# Reading a minibinder's interface with ribosome hibernation-promoting factor

The target is a Pseudomonas ribosome hibernation-promoting factor of the HPF/YfiA family, possibly one domain of it: MQIEVTGRKIELTDSIREKASIAFNKLNDHYSGMKASLIFEKEKFRFRALTEYTCDKGGVYIAEAYHEDLYHAIDLACDKLRNQLSSKRTTH

The starting design is a 70-residue minibinder: SREALEKALEREIFSKLMAFLKMLQNKHSDVLKNYPESSPERKRAYAIMDRQYDEYEAKLRAEAAAILAQ

Co-folded model of the target and the binder:
Amino acid sequence: MQIEVTGRKIELTDSIREKASIAFNKLNDHYSGMKASLIFEKEKFRFRALTEYTCDKGGVYIAEAYHEDLYHAIDLACDKLRNQLSSKRTTH
Amino acid sequence: SREALEKALEREIFSKLMAFLKMLQNKHSDVLKNYPESSPERKRAYAIMDRQYDEYEAKLRAEAAAILAQ
């Protein structure tokens, strides 16, 4: 799976990139994906994670989350992706 | 349906934001590469890029909101 992480108003460390990779690969274990992209931004008192997940089956899913803790912001965004992916696509 | 339209607009916004961000980083690449992070030149480049990105995102989201209001 291709993973792309881009930062705004923050220097992306290897630790941040690794956290994003772990979170997206965990999602990929249940929902096979071609690509995961993250635009990550530091605001004054919180972090914003805006993410896109492209499934092998062709669905494209967008999620956005905010949190005061950097790693939680990424986890929350991926939780929102998982909620969308777990909905029954076969009925849509 | 409204859900399908919302989803399509969100995908389009993300695609445009990612492409725009890469274009901004490329446009300022010489400054970002050749000046230290604390330099006035690099700080000015980030300020310009940040303002342009925020304005573009606001424009895209306002356009999407107008479409959804119809």

The site lies mainly on the target's strands. It includes hydrophobic Ile39, Leu50, Val60 and Ile62, basic Arg8 and Arg48, and acidic Glu4, Glu41 and Glu64, with Lys9 and Glu11 in a loop. The binder meets it with two helices and the loop between them. All structures and binding effects here come from computation, not experiment.

Each step mutates the current lead, the best design so far, and is compared with it.

## Step 1: R61H

Arg61, on the binder's second helix, sits near the target's Arg48, another positive charge. What does a mostly neutral histidine do here?

Result: The variant scores far below the starting design. His61 makes no lasting contact with the target. Removing a like-charge pairing might be expected to help, so the contacts do not explain the loss.

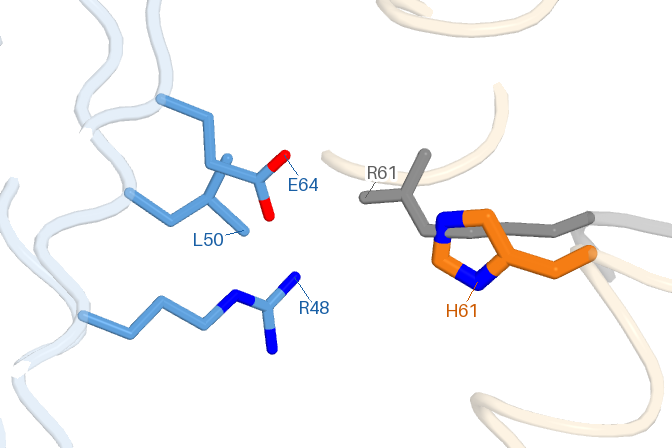
R61H with the target's Arg48, Leu50 and Glu64; in the close-ups, the old side chain is gray, the new one orange and target residues blue. In every panel, a dashed line is a polar contact in that particular model; some don't hold up in repeat predictions, and the text doesn't count them.

## Step 2: E37N

Glu37, in the binder's loop, lies close to the target's equally negative Glu11. How does asparagine compare?

Result: E37N is predicted to be helpful and joins the current lead. Asn37 forms a hydrogen bond with the target's Glu11. A neutral amide can donate to a carboxylate, so the gain probably comes from turning repulsion into attraction.

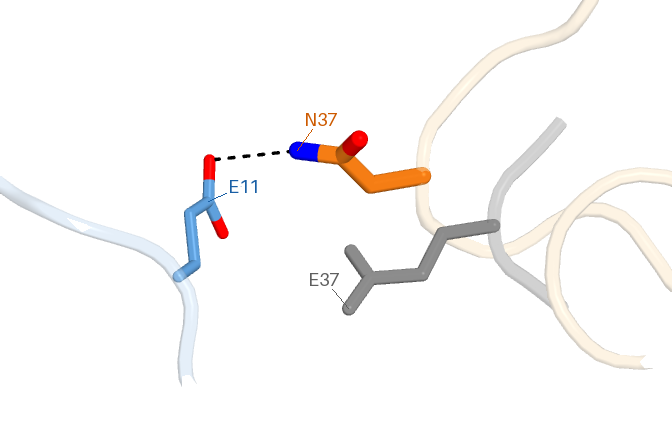
E37N beside the target's Glu11.

## Step 3: L17F

Leu17, on the binder's first helix, only grazes the target's Ile39 and Leu50. What happens with a larger, aromatic side chain?

Result: L17F is predicted to be very harmful. The binder has no reliable placement on the target, so no new contacts can be read. The rigid ring may need more room than this spot offers.

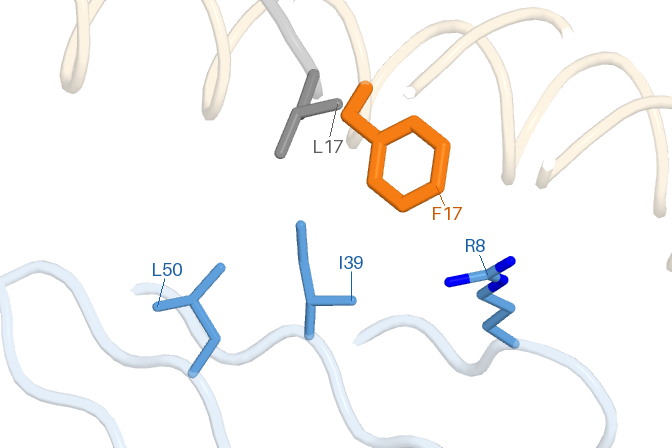
L17F with the target's Arg8, Ile39 and Leu50.

## Step 4: R11E

The binder's Arg11, on the first helix, rests against the target's Val60. What does reversing its charge do?

Result: This variant falls far below the current lead, and its binding position becomes uncertain. Arginine's long stem can cover a hydrophobic neighbor while holding its charge away, which the shorter glutamate may be unable to do.

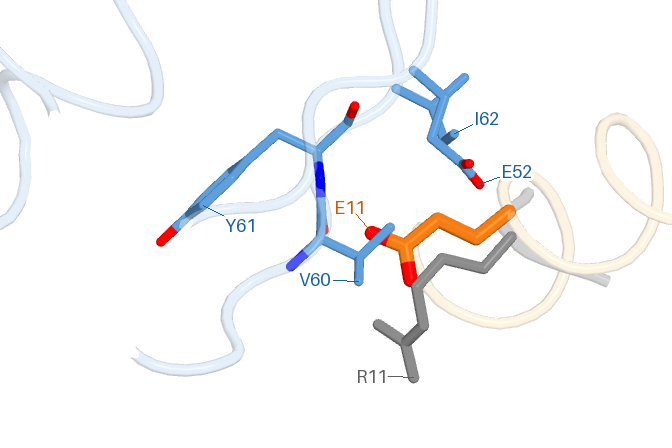
R11E laid onto the earlier design's pose, with the target's Glu52, Val60, Tyr61 and Ile62.

## Step 5: E10N/Y46E

The binder's Glu10, on the first helix, lies against the target's Ile62, while Tyr46, on the second, has no regular target partner. How do asparagine and glutamate fare in their places?

Result: The pair scores above the current lead, and both mutations are kept. Asn10 still touches the target's Ile62, and Glu46 stays out of contact. A neutral residue may suit that hydrophobic neighbor better, but neither mutation can be credited separately.

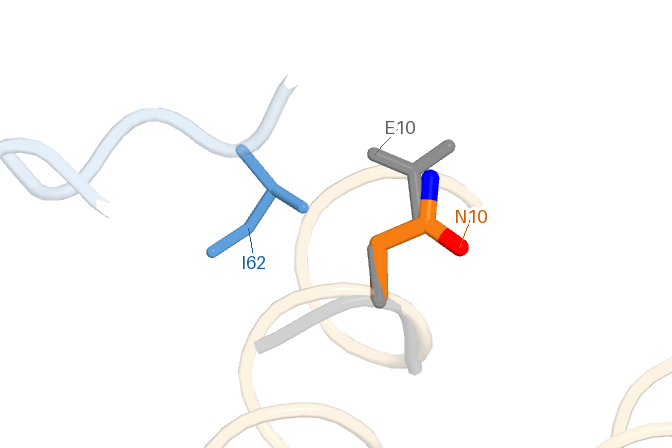
E10N beside the target's Ile62.

## Step 6: M18N/Y53A

The binder's Met18, on the first helix, contacts the target's Ile39, and Tyr53, on the second, leans on the target's Arg8. What follows when both become smaller?

Result: Together they are predicted to be helpful, and both are carried forward. Asn18 keeps the Ile39 contact and adds a hydrogen bond to the target's Glu4, while Ala53 only brushes Arg8.

The binder's Leu17 and Leu21 now pack against Ile39. Its Glu57 gains a salt bridge to Arg8, while its Asp50 loses both a salt bridge and a backbone hydrogen bond to that residue. The smaller side chains may let the helices settle differently, though their separate contributions are unknown.

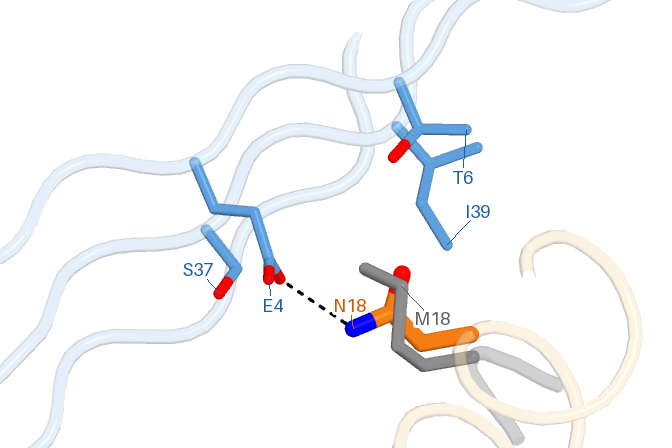
M18N with the target's Glu4, Thr6, Ser37 and Ile39.

## Step 7: L17I/N37G

The binder's Leu17 now sits against the target's Ile39, and its Asn37 hydrogen-bonds to the target's Glu11. How do isoleucine at 17 and glycine at 37 compare?

Result: The variant scores far below the current lead. Ile17 still reaches Ile39, but Gly37 loses the hydrogen bond, and the binder's Glu57 comes near the target's negative Glu64. The lost bond and a looser loop are plausible causes, though isoleucine's branched shape could also matter.

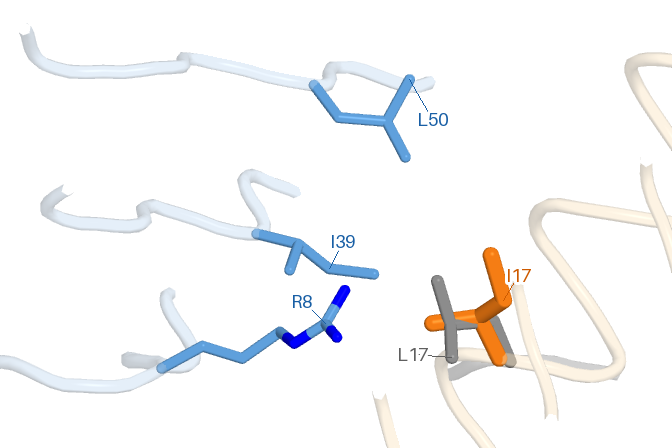
L17I with the target's Arg8, Ile39 and Leu50.

## Step 8: F14V/L21R

On the binder's first helix, Phe14 covers the target's Ser37, Ile39, Leu50, Thr51, Glu52 and Ile62. Leu21, two turns along, meets the target's Thr6, Arg8 and Ile39. What do valine at 14 and arginine at 21 bring?

Result: The combination is predicted to be very harmful, with no dependable bound arrangement. Valine probably covers too little surface, and arginine would put a positive charge beside the target's Arg8. Either could account for the loss.

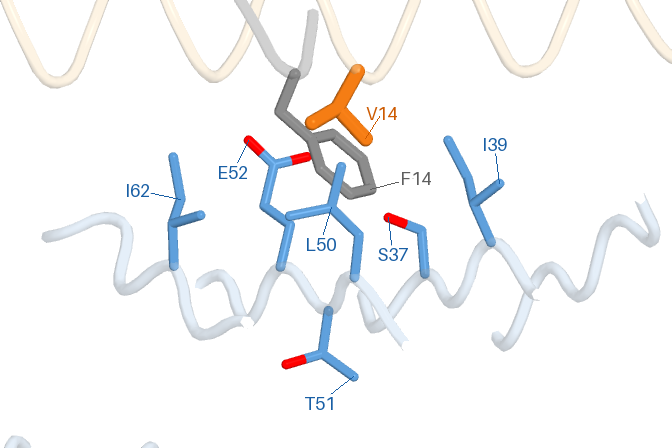
F14V with the target's Ser37, Ile39, Leu50, Thr51, Glu52 and Ile62.

## Step 9: F14A

The binder's Phe14 spans the target's strands around Ile39, Leu50 and Ile62. What happens when alanine replaces it and nothing else changes?

Result: F14A scores far below the current lead, and the binder shifts. Ala14 touches the target's Glu64 instead, and the binder's Asn10 and Arg11 leave the Val60 and Ile62 patch.

The binder's Asn18 now meets the target's Leu50 and hydrogen-bonds to its Glu52, and the binder's Lys22 bonds to the target's Ser37. These contacts do not make up for the loss, suggesting that the ring anchors the helix.

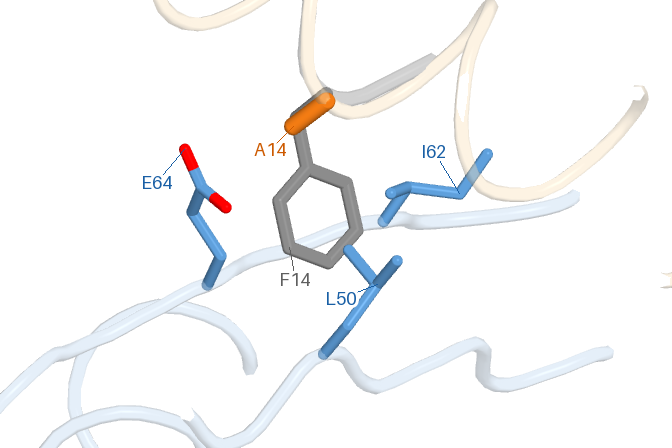
F14A with the old binder laid onto the new pose, showing the target's Leu50, Ile62 and Glu64.

## Step 10: F14Y/L21D

The binder's Phe14 lies across the strands, and its Leu21 touches the target's Thr6, Arg8 and Ile39. What comes of tyrosine at 14 with aspartate at 21?

Result: The predicted effect is very harmful, and the model cannot place the binder with confidence. Tyrosine keeps the ring, so the more drastic change is aspartate, which may put a charge where hydrophobic packing is needed. This step alone cannot separate them.

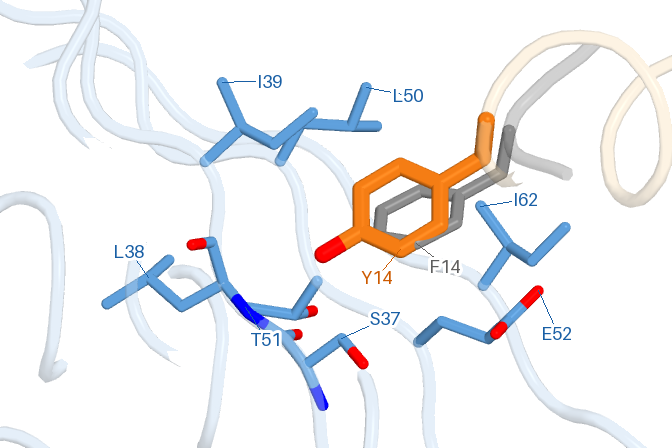
F14Y with the target's Ser37, Leu38, Ile39, Leu50, Thr51, Glu52 and Ile62.

## Step 11: D50N/E57K

On the binder's second helix, Asp50 rests against the target's Lys9. Glu57 forms salt bridges with the target's Arg8 and Arg48, though it is also near the target's Glu41. What if the first becomes neutral and the second positive?

Result: The pair ranks far below the current lead and has no trustworthy pose. Lys57 would face arginines in place of pairing with them, a likely source of repulsion, although D50N may contribute.

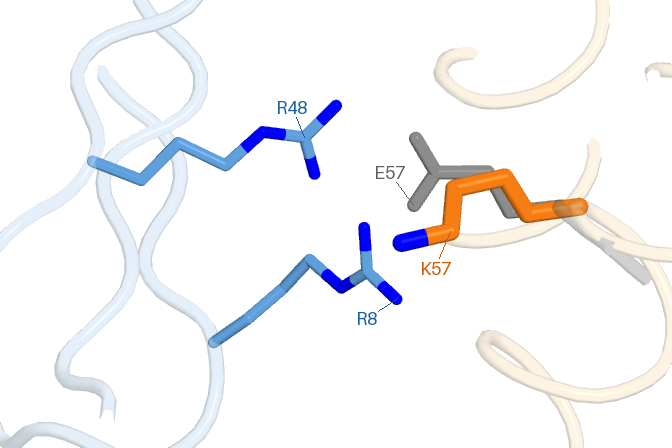
E57K laid onto the earlier design's pose, with the target's Arg8 and Arg48.

## Step 12: R11E/F14I

The binder's Arg11 contacts the target's Val60 and Ile62, next to the patch under Phe14. How does glutamate at 11 fare alongside isoleucine at 14?

Result: The variant scores far below the current lead, with its placement unresolved. R11E was already predicted to be very harmful alone, so this says little about isoleucine.

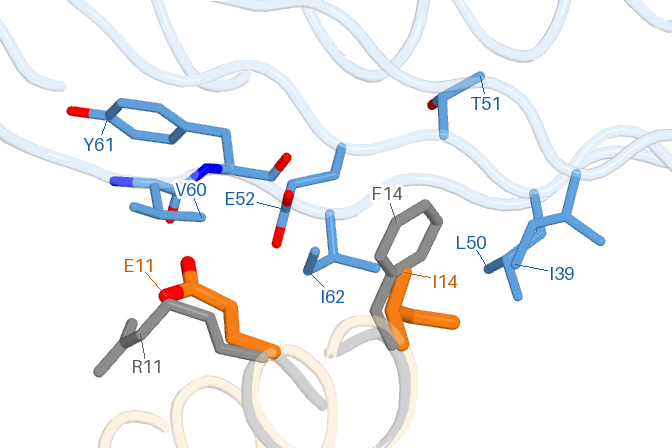
R11E/F14I laid onto the earlier design's pose, with the target's Ile39, Leu50, Thr51, Glu52, Val60, Tyr61 and Ile62.

## Step 13: F14E/E46M

The binder's Phe14 touches the target's Glu52 as well as hydrophobic residues, while its Glu46 has no steady partner. What do glutamate at 14 and methionine at 46 do?

Result: They are predicted to be very harmful, and no convincing complex emerges. F14E is the likelier cause, since it would put a negative charge on a hydrophobic patch beside Glu52, but it is not tested alone.

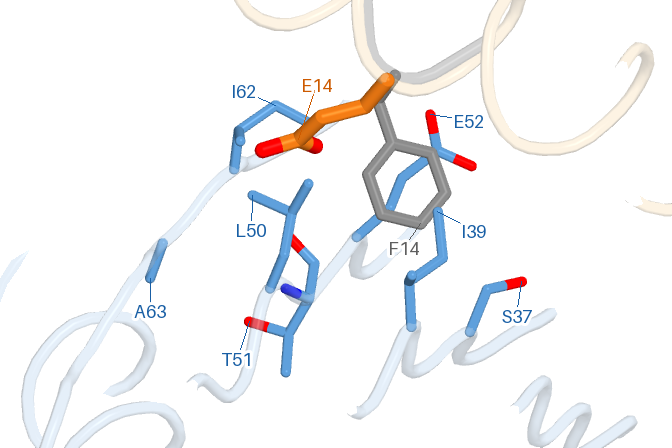
F14E laid onto the earlier design's pose, with the target's Ser37, Ile39, Leu50, Thr51, Glu52, Ile62 and Ala63.

## Step 14: K7Q/F14Y

Lys7, on the binder's first helix, is near the target's positive Lys88, and the Phe14 ring reaches from the target's Ser37 to its Ile62. How do glutamine at 7 and tyrosine at 14 compare?

Result: The pair is predicted to be harmless, scoring about level with the current lead, which stays unchanged. Gln7 has no lasting target contact. Tyr14 preserves the ring's packing and adds hydrogen bonds to the target's Ser37 and to the backbone of Ser37 and Leu38.

The new bonds may only repay the cost of taking a hydroxyl out of water. Tyrosine's fit here also points toward L21D as the trouble in step 10.

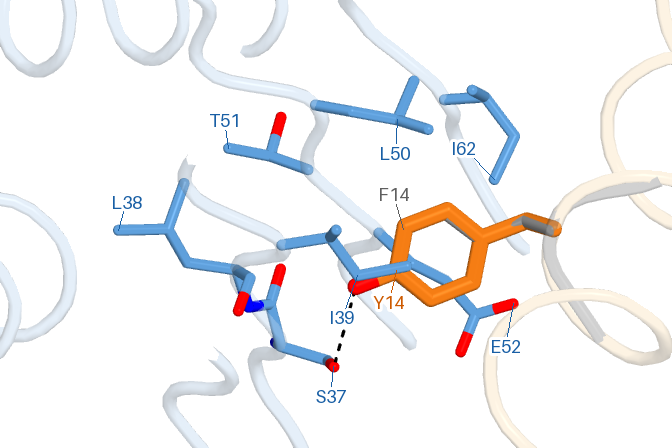
F14Y with the target's Ser37, Leu38, Ile39, Leu50, Thr51, Glu52 and Ile62.

## Step 15: F14V/D50I

The binder's Phe14 covers the strands, and its Asp50 adjoins the target's Lys9. What happens with valine at 14 and isoleucine at 50?

Result: This combination scores far below the current lead and yields no reliable pose. Losing the ring is a plausible reason, given F14A, though removing an acid near Lys9 could add to it.

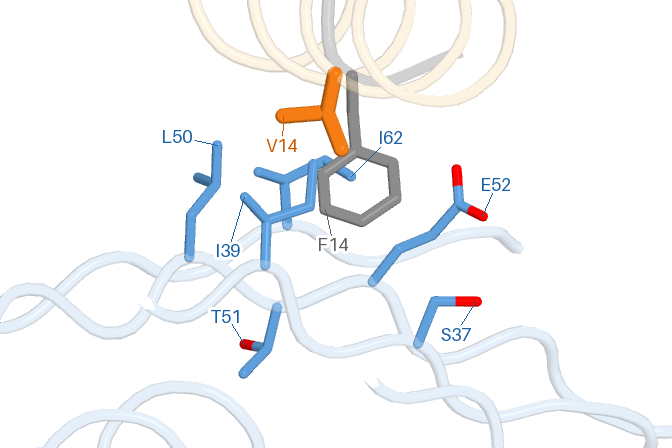
F14V laid onto the earlier design's pose, with the target's Ser37, Ile39, Leu50, Thr51, Glu52 and Ile62.

## Step 16: Q25M/D50G

Gln25, on the binder's first helix, skims the target's Thr6 and Gly7, while the binder's Asp50 lies against Lys9. What do methionine at 25 and glycine at 50 change?

Result: The pair is predicted to be very harmful. Met25 makes the same faint contacts, and Gly50 hardly reaches Lys9. The binder's Asn18 gains a hydrogen bond to Thr6, but its Asn10 leaves the target's Ile62. Glycine may weaken the helix as well as the Lys9 contact, though neither mutation is isolated.

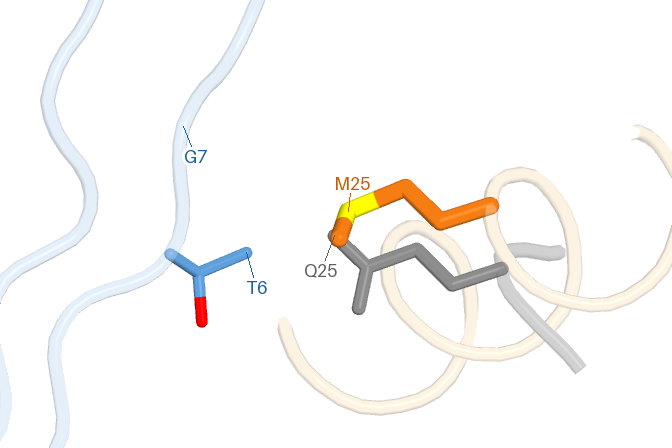
Q25M beside the target's Thr6 and Gly7.

## Step 17: E57F

The binder's Glu57 pairs with the target's Arg8 and Arg48 and lies near its Glu41. How does an uncharged aromatic ring do here?

Result: E57F scores far below the current lead, leaving the binding position in doubt. Rings can stack against arginine, but here the salt bridges appear to matter more, which also fits step 11.

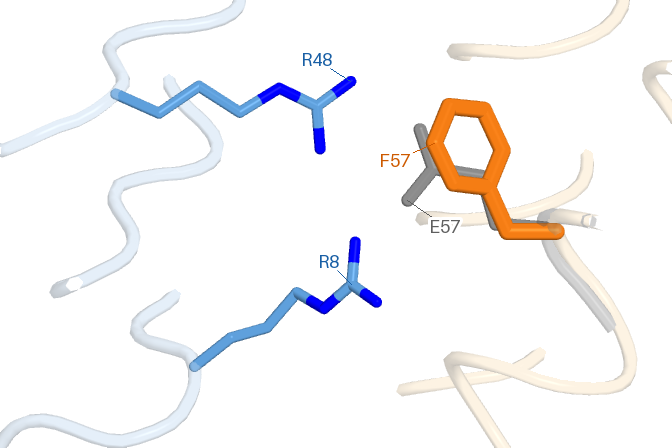
E57F laid onto the earlier design's pose, with the target's Arg8 and Arg48.

## The final design

The best design comes from step 6 and carries E10N/M18N/E37N/Y46E/Y53A. It scores far above the start, and its interface is predicted with confidence.

Its sequence is: SREALEKALNREIFSKLNAFLKMLQNKHSDVLKNYPNSSPERKRAEAIMDRQADEYEAKLRAEAAAILAQ

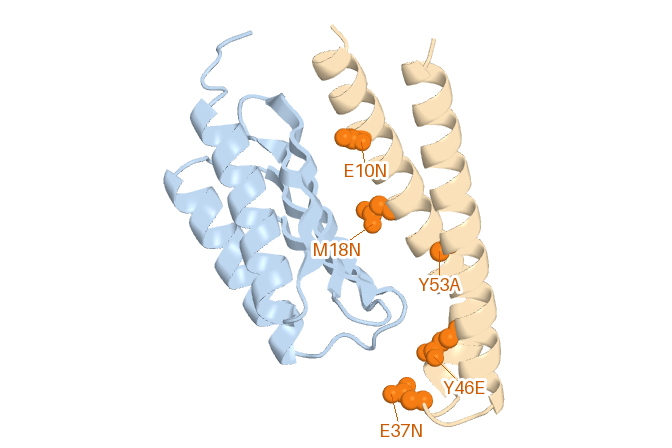
The whole final complex, with the target pale blue, the binder pale orange and side chains that differ from the start as orange spheres.

## What this target wants from a binder

The predictions favor an aromatic ring at binder position 14, over the target's Ile39, Leu50 and Ile62. Phenylalanine serves, and tyrosine appears tolerated. They also favor keeping the binder's Arg11 against Val60 and Ile62, and its Leu17 and Leu21 against Ile39.

Around this core, the favored design matches the target's charges. The binder's Asp54 and Glu57 pair with the basic group of Arg8, Lys9 and Arg48, and its Lys22 pairs with Glu4. Asparagine at binder position 37 hydrogen-bonds to the target's Glu11, as Asn18 does to Glu4, though only the gain at 37 is isolated.

The predictions argue against losing the ring at binder position 14, or placing phenylalanine at 17, glutamate at 11 or a non-acidic residue at 57. On weaker evidence from paired mutations, they also disfavor a charge at 21 and replacing Asp50. Finally, they favor Arg61 over histidine despite its positive neighbor, so a like-charge pairing is not always worth removing.